A tryptophan, with a histidine as its neighbour, marked one end of the site on our target, the acyl carrier protein phosphodiesterase from Permianibacter. An 83-residue minibinder laid two helices across that site. All the structures and effects here came from computation, and none from experiment.

The target sequence was: MNYLAHCCLVPATPEALAGSLLGDVIHGPDLSHLPAEIERAVRLHRFVDRWTDEHPENLAARSLFKPPLRRFAGIIIDMAYDHFLARNFAALEDRNLLAFSAQVYAALHQYQSLAPARGQARLRYIIDTDLLNQYWHWPSVQKALRGIGSRFSRPTPLTTHVDEITPLLPTLDEHFQRFYPALKIEAAKQWHKLGA

The starting binder was: MSDKEEIEVIEKAQALLRKILEEASEEFEKSKSSGDDSKKAKKAFESIEAIVFLAMRILNRKAVKVVMRLRSDEDDDDDDDDQ

Predicted starting complex, target first:
Amino acid sequence: MNYLAHCCLVPATPEALAGSLLGDVIHGPDLSHLPAEIERAVRLHRFVDRWTDEHPENLAARSLFKPPLRRFAGIIIDMAYDHFLARNFAALEDRNLLAFSAQVYAALHQYQSLAPARGQARLRYIIDTDLLNQYWHWPSVQKALRGIGSRFSRPTPLTTHVDEITPLLPTLDEHFQRFYPALKIEAAKQWHKLGA
Amino acid sequence: MSDKEEIEVIEKAQALLRKILEEASEEFEKSKSSGDDSKKAKKAFESIEAIVFLAMRILNRKAVKVVMRLRSDEDDDDDDDDQ
């Protein structure tokens, strides 16, 4: 899953919201330096990524991609799912995306110093660009995918084939609509287990 | 205006900005179908995108400040202003 989905799977406390994104930038098995609820949220983040990658819906969604995009299917799906979540946020989350993203950014302001310097730069980029709200707009997601592709030393399918993803969006959304409710249930179970 | 009312006003402003971007996107897609000068249409649409997202970022920064104030007010329960 990508940034917005991870934030939605934790309680809306400053610690849990910050921890849900710190999971992208804090690596390794030693989390003993983190406050307890932040550690819990980082552990949930890792569980969610594993559970998502192994889930049958997402294995089926990956099969929609042919060469040359196929090996990027995971990144594409993760970002497309954040797009569908942002587009349908009120219906899926029963809250406003702007108000929610403001809570996330306020939490990051409070706790981003727990990340290493490279991680802090990534979190600041998310805040400064208002990245969570931008995913509502599909051309912004395409631009982000092109940006990821441009980090390779030669042209990749993410720089040259990103427009080929757009026709797949209706089918990817069907996978998302089946997957996301199951993920919310499983994440809630895991959250309680991690607090025991 | 209360902090909660300020958030509601900001949310309404964002909704209007999203609508502007949706309508501009629809007009851009129509111009591609008609065979018009797509290069000029694309540049115009990209300018509208940039303006809308700048405005959304400004509104988001205001909303973050409001959230920070609301959390500070909630934590300020033990006021010791006894005489």

The binder's first helix ran from target N96 and L98 to that tryptophan and histidine, W136 and H137. Its second helix ran from H137, past target T129 and D130, to a target helix bearing A102, Y105 and A106.

Trial 1 paired the binder replacements Q14→H and V64→T, and predicted binding improved over the start. In the first helix, H14 kept glutamine's contact with target L98 and added N133. In the second, T64 stayed against target Y105 and A106 but left A102. Binder N60 gained a hydrogen bond to target D130, while binder E22 lost its salt bridge to target R87. Neither replacement could be credited alone, and both were carried forward.

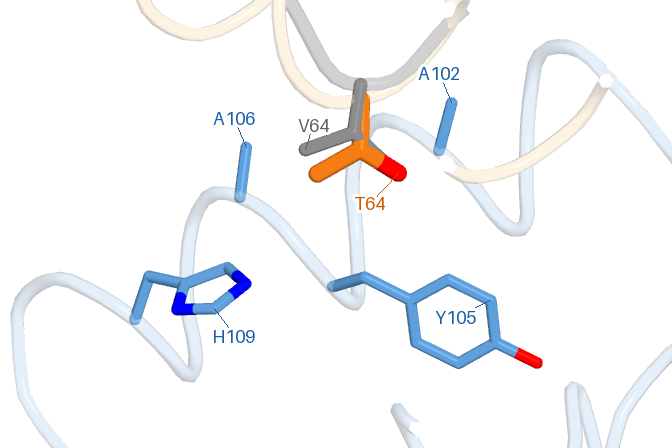
V64→T is shown with the old side chain in gray, the new one in orange, and target A102, Y105, A106 and H109 in blue. Only one of the repeated predictions is pictured each time, with dashes for its possible hydrogen bonds; the text goes by what most predictions agree on, which may be fewer bonds.

In trial 2, the R18→N mutant was predicted to bind far less avidly than the running best. Both residues touched target W136 from the first helix, but arginine's long chain and flat, charged tip probably suited the aromatic ring better than a short amide. R18 stayed.

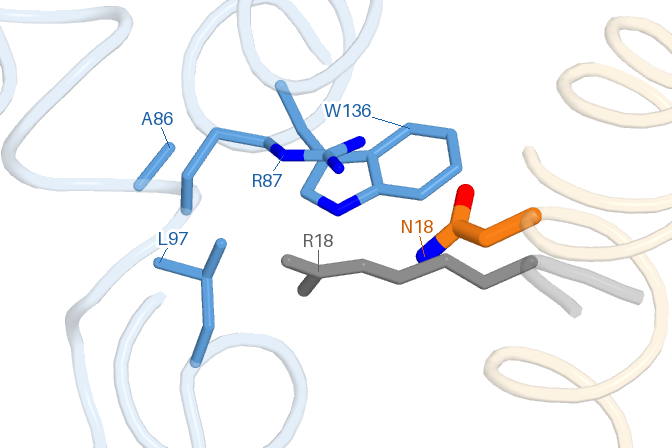
R18→N is shown with target A86, R87 and W136.

Trial 3 made M68→H, and modelled recognition of the target was far poorer than in the running best. Methionine, in the second helix, had rested on target A106 and H109, whereas histidine found no lasting contact. The rigid ring apparently lacked the flexible reach of methionine, which was retained.

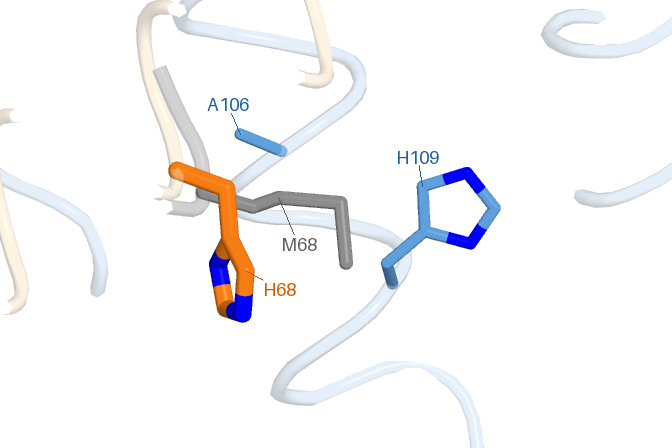
M68→H is shown with target A106 and H109.

In trial 4, the binder bearing E11→I was expected to stick better than the running best. This first-helix position lay against target N96 before and after, and binder E22 gained a hydrogen bond to target W136. Isoleucine may have offered packing without the cost of stripping water from a charge. It was kept.

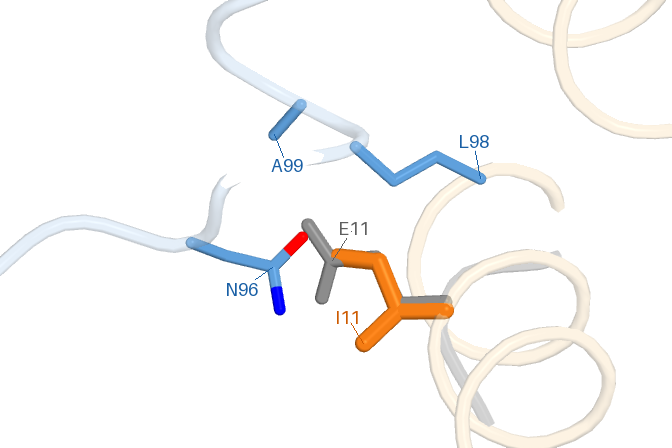
E11→I appears beside target N96, L98 and A99.

Trial 5 combined M56→G and R71→F in the second helix, and the computed hold was about as firm as the running best's. Glycine gave up target W136 and only grazed D130. Phenylalanine kept target P14 and traded a hydrogen bond to the Q103 backbone for contact with A106 and A107. Binder E22's bond to W136 also went. Gains and losses may have cancelled, and neither replacement was adopted.

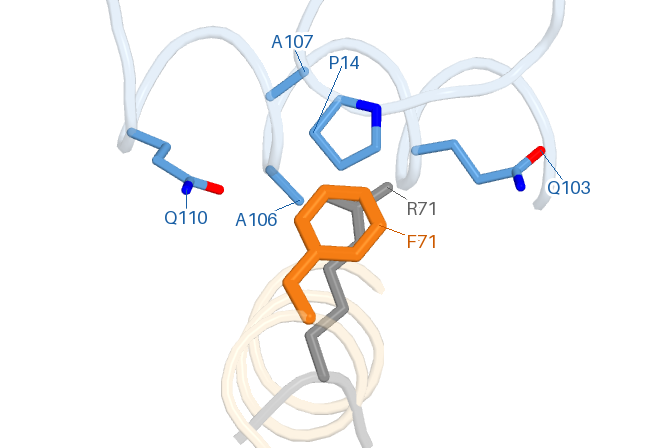
R71→F appears among target P14, Q103, A106 and A107.

For trial 6, L21→K with R61→D, the prediction was weaker binding than the running best. Lysine kept leucine's contacts with target W136 and H137 and bonded to S140, while position 61 had no stable contact either way. Polar links formed elsewhere to target R87 and D128, but the hydrogen bonds to W136 and H137 disappeared. A charge beside those rings may have been disruptive, though the pair was only tested together. Both were dropped.

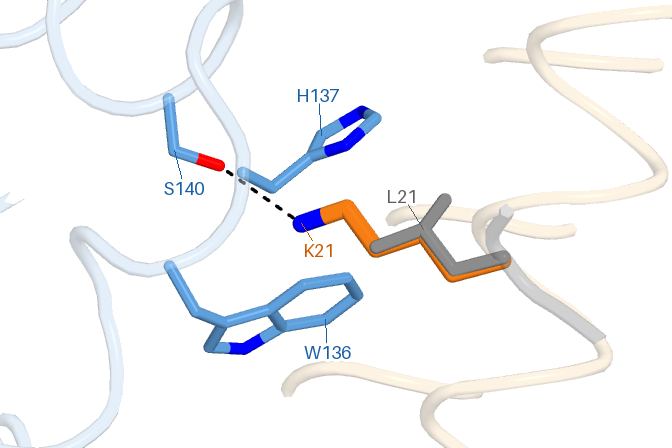
L21→K is drawn with target W136, H137 and S140.

The I11→P mutant of trial 7 was expected to bind less avidly than the running best. Where isoleucine had leaned on target N96, proline only brushed N96 and L98, and binder V67 lost target Q103. Lacking a backbone amide hydrogen, proline probably disturbed the first helix. I11 remained.

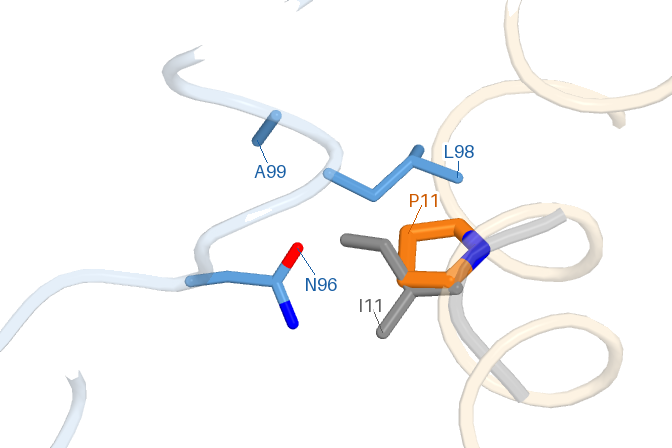
I11→P is drawn with target N96, L98 and A99.

With F45→L in trial 8, predicted recognition roughly equalled that of the running best. This second-helix phenylalanine had only skimmed target H137, and leucine made no consistent contact, so there was presumably little to lose, although binder E22's bond to target W136 lapsed. F45 stayed.

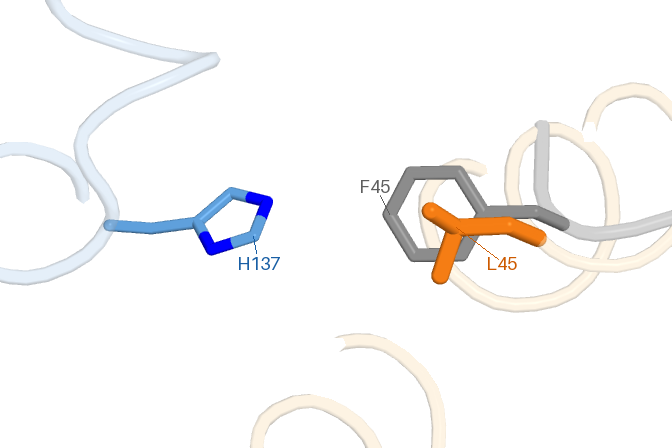
F45→L is shown near target H137.

In trial 9, the binder bearing R18→H and E49→L was predicted to stick far worse than the running best. Histidine still met target W136 but lost the hydrogen bond that arginine by then made to the R87 backbone. In the second helix, leucine could not replace glutamate's hydrogen bond to target H137 and scarcely reached the ring. Binder E22 and N60 lost bonds too. The missing polar links plausibly explained the drop, and the pair was discarded.

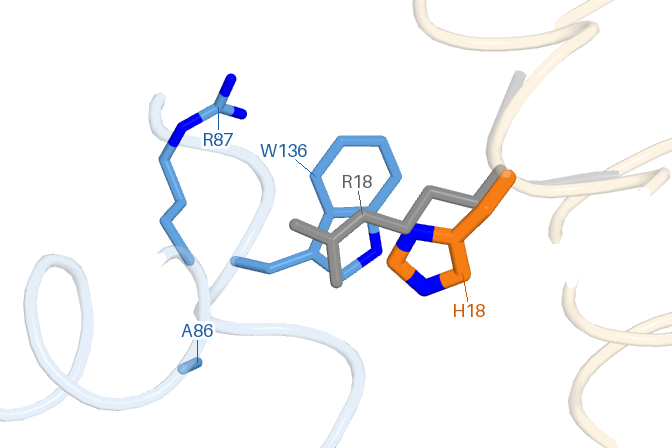
R18→H is shown near target A86, R87 and W136.

Trial 10 made F53→L, and against the running best its modelled hold was firmer. Phenylalanine had touched target Q134, W136 and H137. Leucine let go of W136, kept the others and added a backbone-mediated hydrogen bond with Q134. The smaller side chain perhaps let the second helix settle more closely, and it was carried forward.

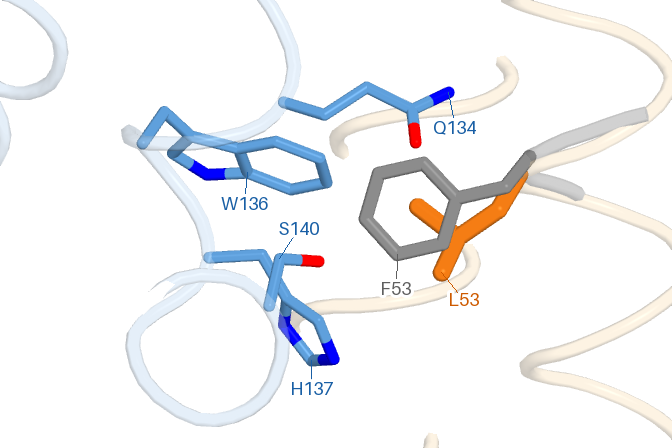
F53→L appears with target Q134, W136 and H137.

For R71→W in trial 11, predicted binding was essentially unchanged from the running best. Tryptophan spread over target P14, Q103, A106 and A107 but gave up arginine's bond to the Q103 backbone. Broader packing seemed only to repay that loss, so R71 stayed.

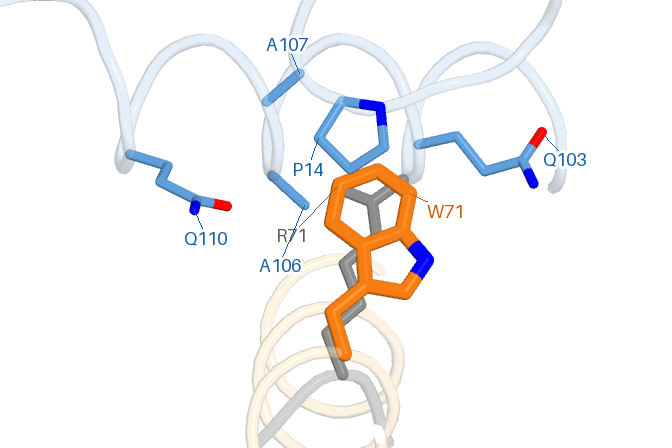
R71→W appears with target P14, Q103, A106 and A107.

The M56→K mutant of trial 12 was computed to bind less avidly than the running best. Both side chains lay against target W136, so the contacts offered no explanation. Partly burying a charge may have been costly. Methionine was retained.

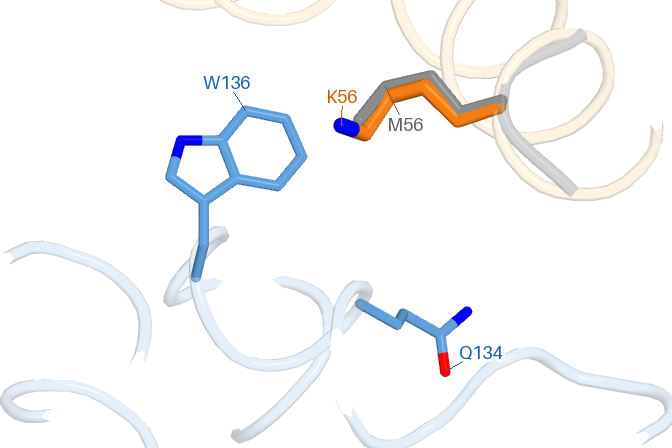
M56→K is drawn beside target Q134 and W136.

In trial 13, L21→W, predicted recognition was poorer than in the running best. The new ring still touched target W136 and H137, but binder E22 came off W136, and binder L53 lost its hydrogen bond with target Q134. The extra bulk probably crowded its neighbours, and L21 remained.

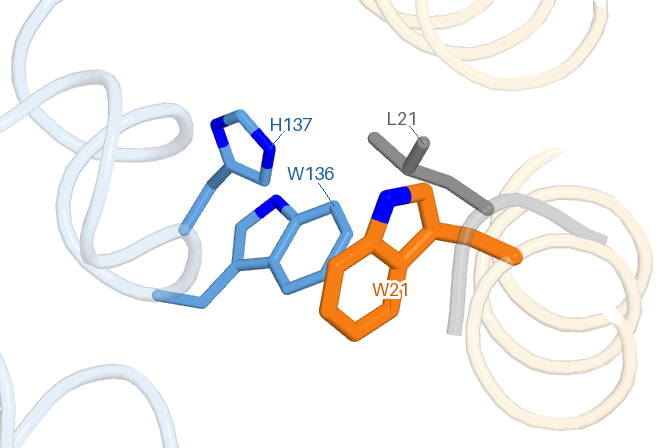
L21→W is drawn beside target W136 and H137.

Trial 14's binder, bearing R57→K, was expected to stick about as well as the running best. From the second helix, lysine kept target T129 and D130 but lost Q134. A positive charge near D130 may have been enough. The replacement was not taken up.

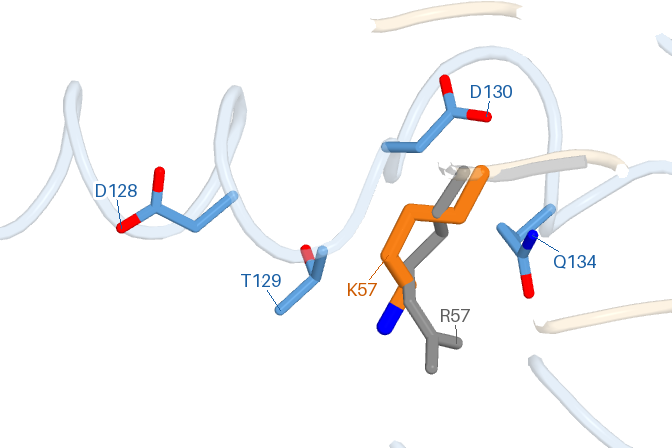
R57→K is shown with target D128, T129, D130 and Q134.

Trial 15 joined E49→F and N60→L, and the predicted hold was far looser than the running best's. Phenylalanine hardly met target H137, and glutamate's hydrogen bond was gone. Leucine kept target Y105 and D130 and added L98 and A102, but touched S101 without asparagine's hydrogen bond. Binder R18, E22 and L53 also lost hydrogen bonds, although E22 regained its salt bridge to target R87. More nonpolar contact apparently could not make up for the polar losses, and both replacements were dropped.

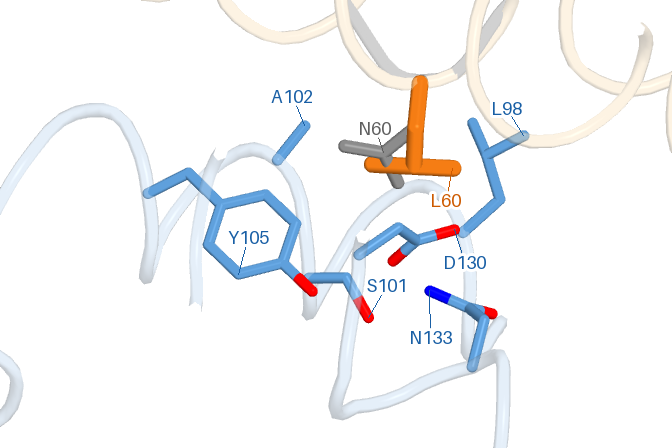
N60→L is shown with target L98, S101, A102, Y105 and D130.

For trial 16, S25→Q with R61→Y, predicted binding was about level with the running best. In the first helix, serine had grazed target H137, whereas glutamine reached P139. Tyrosine lost arginine's faint touch on target D128, whose backbone took a hydrogen bond from binder R57. These positions seemed peripheral, and neither replacement was kept.

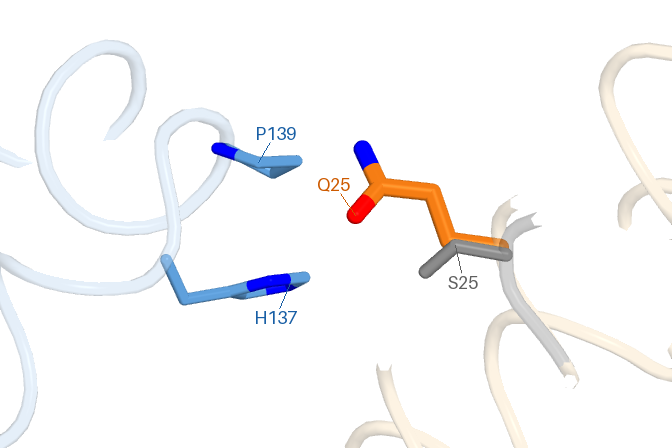
S25→Q is shown with target H137 and P139.

The best design overall was therefore that of trial 10, carrying E11→I, Q14→H, F53→L and V64→T. It was predicted to bind far better than the start, with a confidently modelled interface.

Its sequence was: MSDKEEIEVIIKAHALLRKILEEASEEFEKSKSSGDDSKKAKKAFESIEAIVLLAMRILNRKATKVVMRLRSDEDDDDDDDDQ

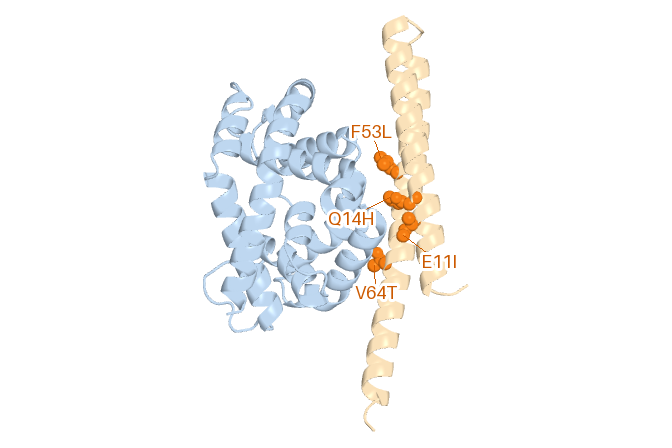
The final complex shows the target in pale blue, the binder in pale orange, and the side chains changed from the start as orange spheres.

So what did this target want from a binder? Around target W136 and H137, the predictions favored arginine at binder position 18 and medium-sized nonpolar side chains at 21, 53 and 56. They also favored isoleucine at 11 against target N96, a flexible methionine at 68 against target A106 and H109, and binder H14 and T64 as a pair. The hydrogen bonds from binder E49 and N60 to target H137 and S101 looked worth preserving, though neither residue was replaced alone. Position 57 tolerated lysine, and 71 an aromatic ring. The predictions argued against shortening R18, putting histidine at 68, proline at 11, lysine at 56 or tryptophan at 21, and trading hydrogen bonds at 49 and 60 for greasy contact.